Engineer: The target is a DUF4276 family protein, with this sequence: MGYKALYIWVEGDNDLRFFENILKPLFEKKYNYVQIRKYKEKMKKEKIDNFLEGIKAKGDSYIFVGDINTHPCATAKKQELKRTYKKVDENRIVVVKKEIESWYLAGLDKKSSENLGARYLNDTDNIIKEQFNSMMPRKFDSRMDFMTEILKFFSIDIAKQKNESFKYFIEKYDC

The starting minibinder is: NKQLEEDLKALESLLKLYEQAVKKMKEAKEKGEDPEDGFDLFEMFYEPYKHQVKNNPEIVKILEKIYEKAKKILAKLKQ

Analyst: All structures and binding effects here are computed rather than measured, and may be mistaken.

Engineer: The first trial changes binder Glu36 to Lys and Glu47 to Met. Glu36 has no stable target contact, and Glu47 grazes target Tyr33. Does the variant hold on as well as the starting design?

Analyst: Yes, and it is predicted to hold on better, so it becomes the current lead. Met47 brushes target Tyr33 and Gln35, while Lys36 sits near the similarly charged target Lys47. These contacts don't explain the gain, and neither substitution can be credited alone.

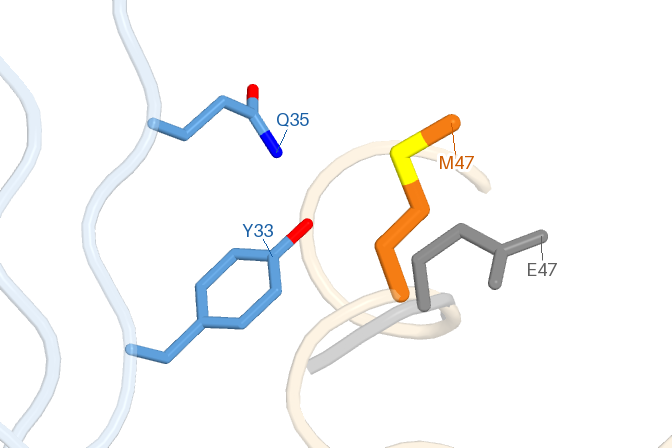
Binder Glu47 to Met beside target Tyr33 and Gln35, with the old side chain gray, the new one orange and target residues blue. Throughout, dashed lines are the polar contacts of just the one model drawn; some don't hold up in repeat predictions, and the text doesn't count them.

Engineer: Binder Phe45 rests against Gly54, Ile55 and Lys58 on a target helix. Is the Phe45 to Met variant a poorer binder than the current lead?

Analyst: No, it is modelled as equivalent, and Phe45 stays. Methionine keeps target Gly54 and Lys58 but loses Ile55. Elsewhere, binder Met44 gains a backbone hydrogen bond to target Tyr7, and binder Asp37 loses its packing against target Lys47. Another sizeable hydrophobic side chain apparently serves here.

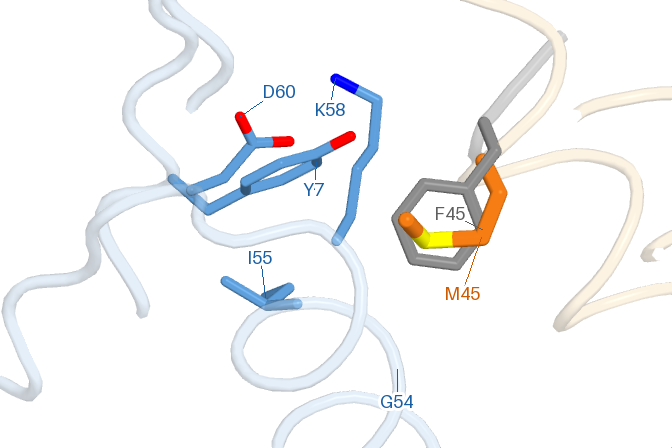
Binder Phe45 to Met, with target Gly54, Ile55 and Lys58.

Engineer: How does Phe45 to Glu with Met47 to Val compare with the current lead? Phe45 covers that same patch, and Met47 skims target Tyr33 and Gln35.

Analyst: Its predicted affinity falls far short. Val47 lies against target Tyr33. Glu45 forms a salt bridge with target Lys58, but gives up Gly54 and Ile55 and approaches the negative Asp60. Putting charge on a hydrophobic patch is a plausible cause, though valine may contribute.

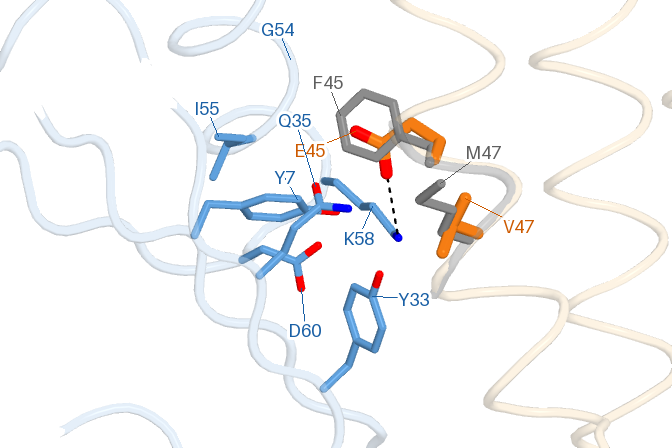
Binder Phe45 to Glu and Met47 to Val, with target Tyr33, Ile55, Lys58 and Asp60.

Engineer: Binder Tyr49 leans on target Lys58, while binder His51 touches target Tyr3 and Tyr33 and hydrogen-bonds to Tyr3. Would Tyr49 to Glu with His51 to Leu mature affinity?

Analyst: No, the pair sharply erodes predicted affinity. Glu49 makes a salt bridge with target Lys58, and Leu51 retains only Tyr33. The new charge pair probably cannot repay the lost aromatic packing and hydrogen bond.

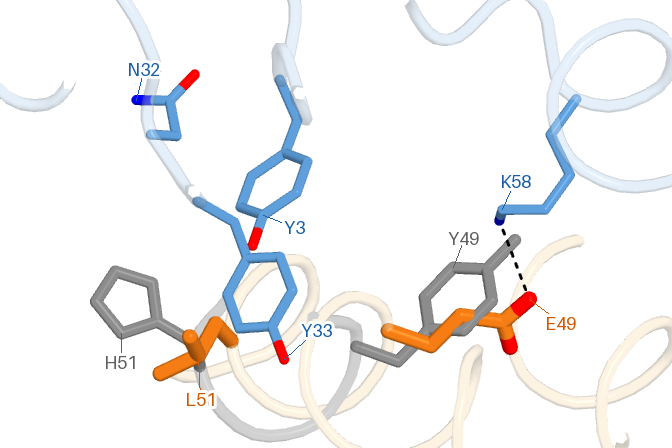
Binder Tyr49 to Glu and His51 to Leu, with target Tyr3, Tyr33 and Lys58.

Engineer: Binder Asp40 contacts target Lys47 and Phe51, forming a salt bridge with the lysine. Is Asp40 to Tyr tolerated without loss of affinity?

Analyst: No, the computed loss is large. Tyrosine still meets target Lys47, but the salt bridge and the Phe51 contact disappear. A neutral ring seems a poor replacement for a small acid beside this positive charge.

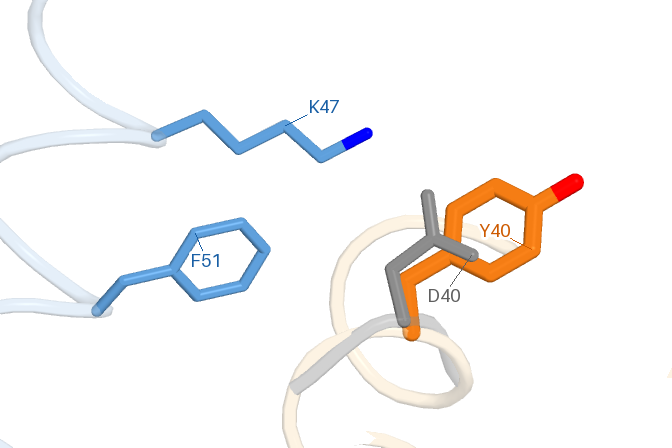
Binder Asp40 to Tyr, with target Lys47 and Phe51.

Engineer: Binder Asp37 also forms a salt bridge with target Lys47. Binder Pro48 touches target Tyr33, and its backbone hydrogen-bonds to target Tyr3. Suppose Asp37 to Tyr and Pro48 to Trp were introduced. What would happen to binding?

Analyst: It is predicted to weaken greatly. Tyr37 touches target Lys47 and hydrogen-bonds to Asn50, while Trp48 spreads across target Tyr3, Lys4, Ala5, Asn32, Tyr33 and Lys58. However, the salt bridge goes, and binder His51 shifts its hydrogen bond from target Tyr3 to the Asn32 backbone. Those disruptions may outweigh the added contact.

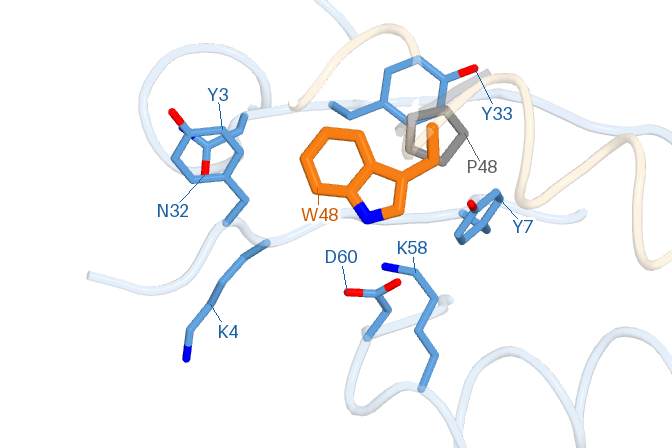
Binder Pro48 to Trp, with target Tyr3, Lys4, Asn32, Tyr33 and Lys58.

Engineer: Binder Leu41 sits against target Phe51. Does the Leu41 to Tyr variant hold on as well as the current lead?

Analyst: Yes, and better still in the prediction, so Tyr41 is carried forward. It keeps target Phe51 and adds Asn50 and Gly54. The larger side chain probably helps by covering more of the target helix, where glycine leaves room for a close approach.

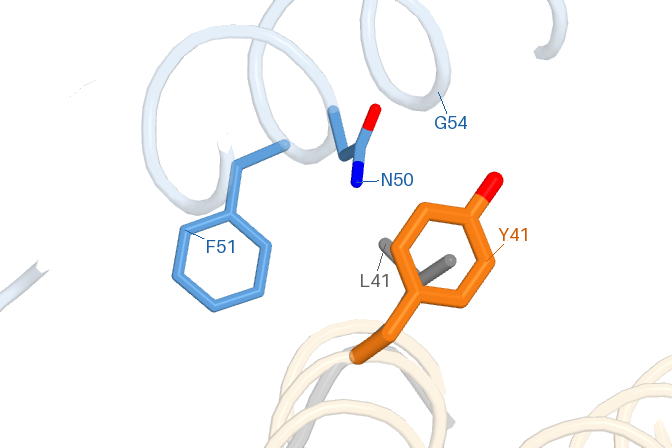
Binder Leu41 to Tyr, with target Asn50, Phe51 and Gly54.

Engineer: In this lead, binder Asp40 still pairs with target Lys47. Is the Asp40 to Asn variant a poorer binder?

Analyst: Yes, it is predicted to be poorer. Asn40 loses target Lys47 and only grazes Phe51. Asparagine is nearly the same size as aspartate, which suggests that the negative charge is what matters.

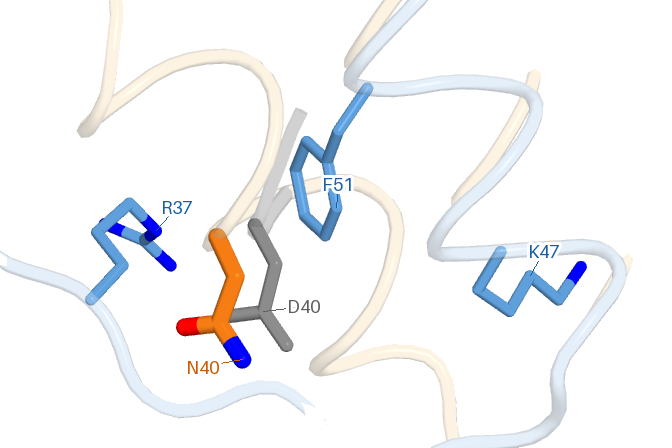
Binder Asp40 to Asn, with target Arg37, Lys47 and Phe51.

Engineer: How does binder Asp40 to Ser, at that same partner of target Lys47, compare with the current lead in affinity?

Analyst: It falls short in the prediction. Serine makes only glancing contact with target Lys47 and Phe51. Being small and polar apparently does not make up for the salt bridge.

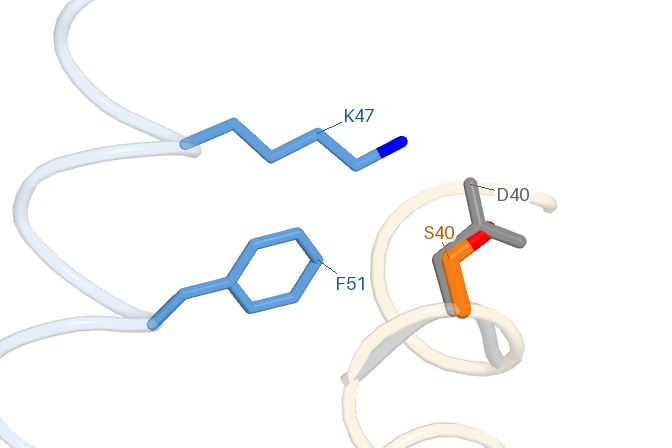
Binder Asp40 to Ser, with target Lys47 and Phe51.

Engineer: Binder Tyr49 lies along target Lys58. Would Tyr49 to Asp count as an affinity-maturing substitution?

Analyst: No, it erodes modelled affinity, although Asp49 forms a salt bridge with target Lys58. Lysine has a long hydrocarbon stem as well as a charged tip, and a ring against it may be worth more here than a charge pair competing with water.

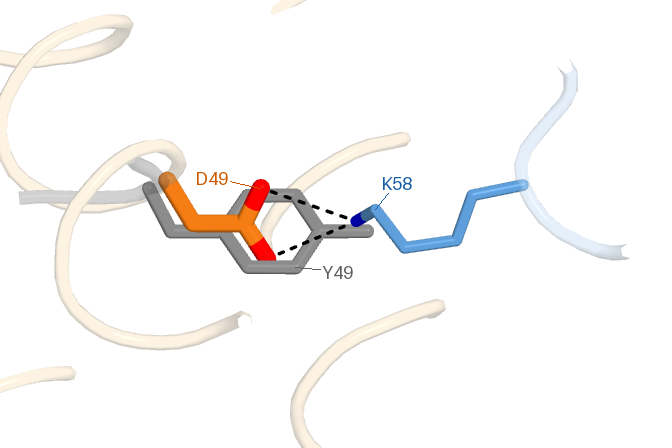
Binder Tyr49 to Asp, with target Lys58.

Engineer: Binder Tyr41 covers target Asn50, Phe51 and Gly54, and binder Gln52 touches target Tyr3. Is Tyr41 to Phe with Gln52 to Arg tolerated without loss of affinity?

Analyst: No, predicted affinity drops. Both positions keep the same partners, so the contacts don't explain it. The missing hydroxyl, the added positive charge or both could be responsible.

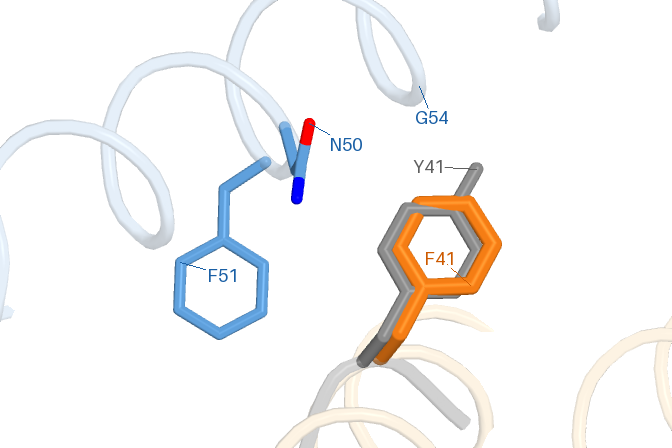
Binder Tyr41 to Phe, with target Asn50, Phe51 and Gly54.

Engineer: Binder Asp37 rests against target Lys47 in a salt bridge. Suppose Asp37 to Gly were introduced. What would binding do?

Analyst: It would be expected to weaken. Gly37 has no lasting contact with the target. The lost charge pair is the likely cost, and glycine may also loosen the binder's helix.

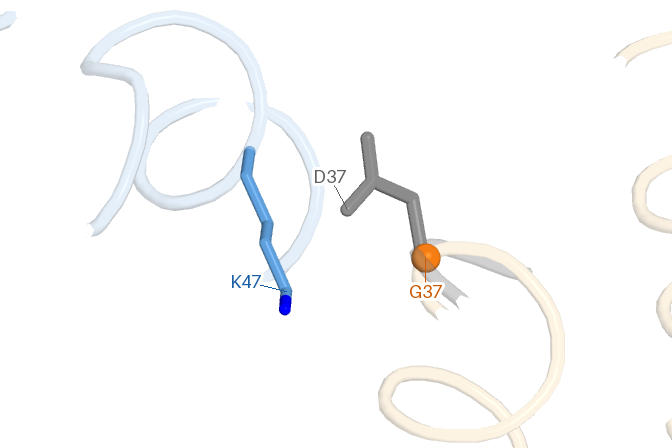
Binder Asp37 to Gly, with target Lys47.

Engineer: Binder Pro48 meets target Tyr33 and makes its backbone hydrogen bond to Tyr3. Ile66, in the binder's third helix, has no regular target partner. With Pro48 to Arg and Ile66 to Thr, does the binder hold on as well as before?

Analyst: Yes, it is computed to hold on better, and both substitutions join the current lead. Arg48 keeps the backbone bond, lies against target Tyr3, Tyr7 and Tyr33, and forms a salt bridge with target Asp60. Thr66 still lacks a target partner. Arginine plausibly suits these aromatic rings with an acid nearby, but the trial doesn't separate its effect from threonine's.

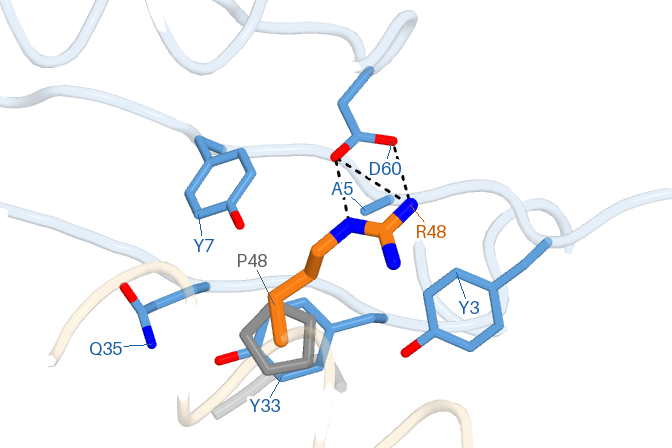
Binder Pro48 to Arg, with target Tyr3, Tyr7, Tyr33 and Asp60.

Engineer: Binder Asp40 pairs with target Lys47, and binder His51 hydrogen-bonds to target Tyr3 while touching it and Tyr33. Does Asp40 to Gly with His51 to Phe make a poorer binder?

Analyst: Yes, it is predicted to be far poorer. The variant cannot be placed reliably on the target, so its contacts are unknown. Removing both the acid and the hydrogen-bonding group may undermine separate parts of the interface at once.

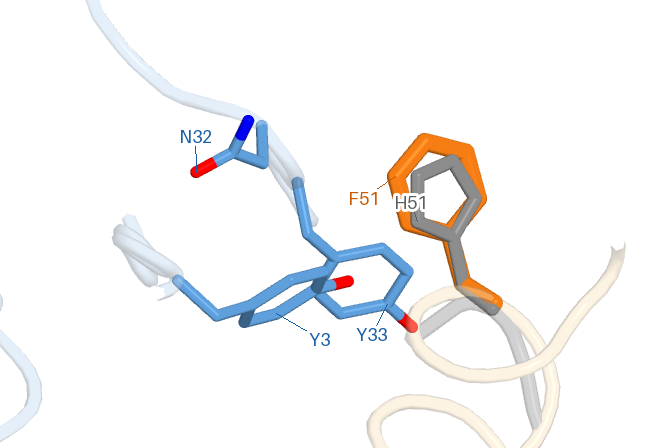
Binder His51 to Phe, with the variant overlaid on the earlier design's pose beside target Tyr3, Asn32 and Tyr33.

Engineer: Binder Met47 lightly contacts target Tyr33 and Gln35. How does the Met47 to Asn variant compare with the current lead?

Analyst: It matches the lead closely in predicted affinity, and Met47 stays. Asn47 just brushes target Tyr33, so this position probably has little contact to lose.

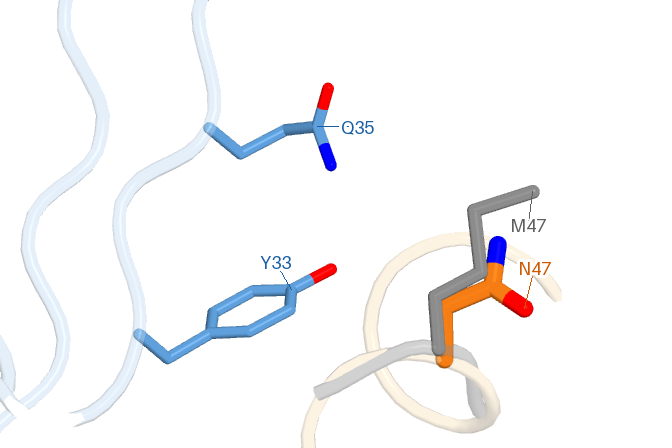
Binder Met47 to Asn, with target Tyr33 and Gln35.

Engineer: Which design is best overall?

Analyst: The one carrying Glu36 to Lys, Leu41 to Tyr, Glu47 to Met, Pro48 to Arg and Ile66 to Thr. It is predicted to bind far better than the start, with a confidently modelled interface. Its sequence is: NKQLEEDLKALESLLKLYEQAVKKMKEAKEKGEDPKDGFDYFEMFYMRYKHQVKNNPEIVKILEKTYEKAKKILAKLKQ

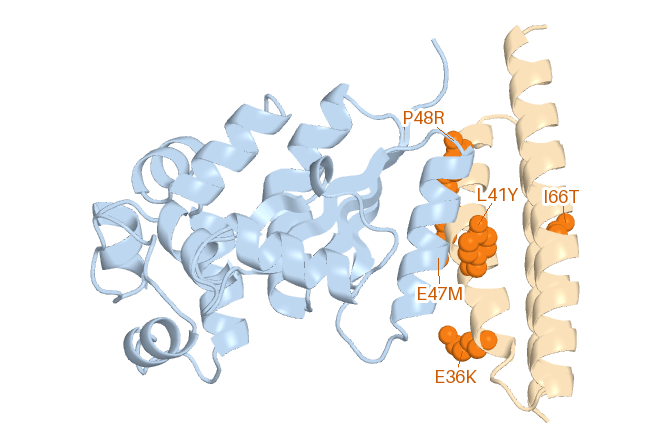
The whole final complex, with the target pale blue, the binder pale orange and side chains that differ from the start as orange spheres.

Engineer: What does this target want from a binder?

Analyst: The predictions favor an interface carried by the binder's second helix, with acidic Asp37 and Asp40 facing target Lys47, and Asp37 also reaching target Lys44. They favor tyrosine at binder position 41 and a hydrophobic Phe or Met at 45, against the target helix around Gly54. Binder Met44 nestles among target Tyr7, Trp9, Arg37, Phe51 and Ile55, though no trial tests it.

Further along, the favored design has Arg48 reaching the target's tyrosines and Asp60, Tyr49 against target Lys58, and His51 and Gln52 on target Tyr3, although the evidence for positions 48, 51 and 52 comes only from paired substitutions. Binder position 47 accepts Met or Asn.

The predictions argue against removing either aspartate, trading the aromatic residues beside target Lys58 for acids, or assuming that a bulkier side chain helps just because it touches more of the target.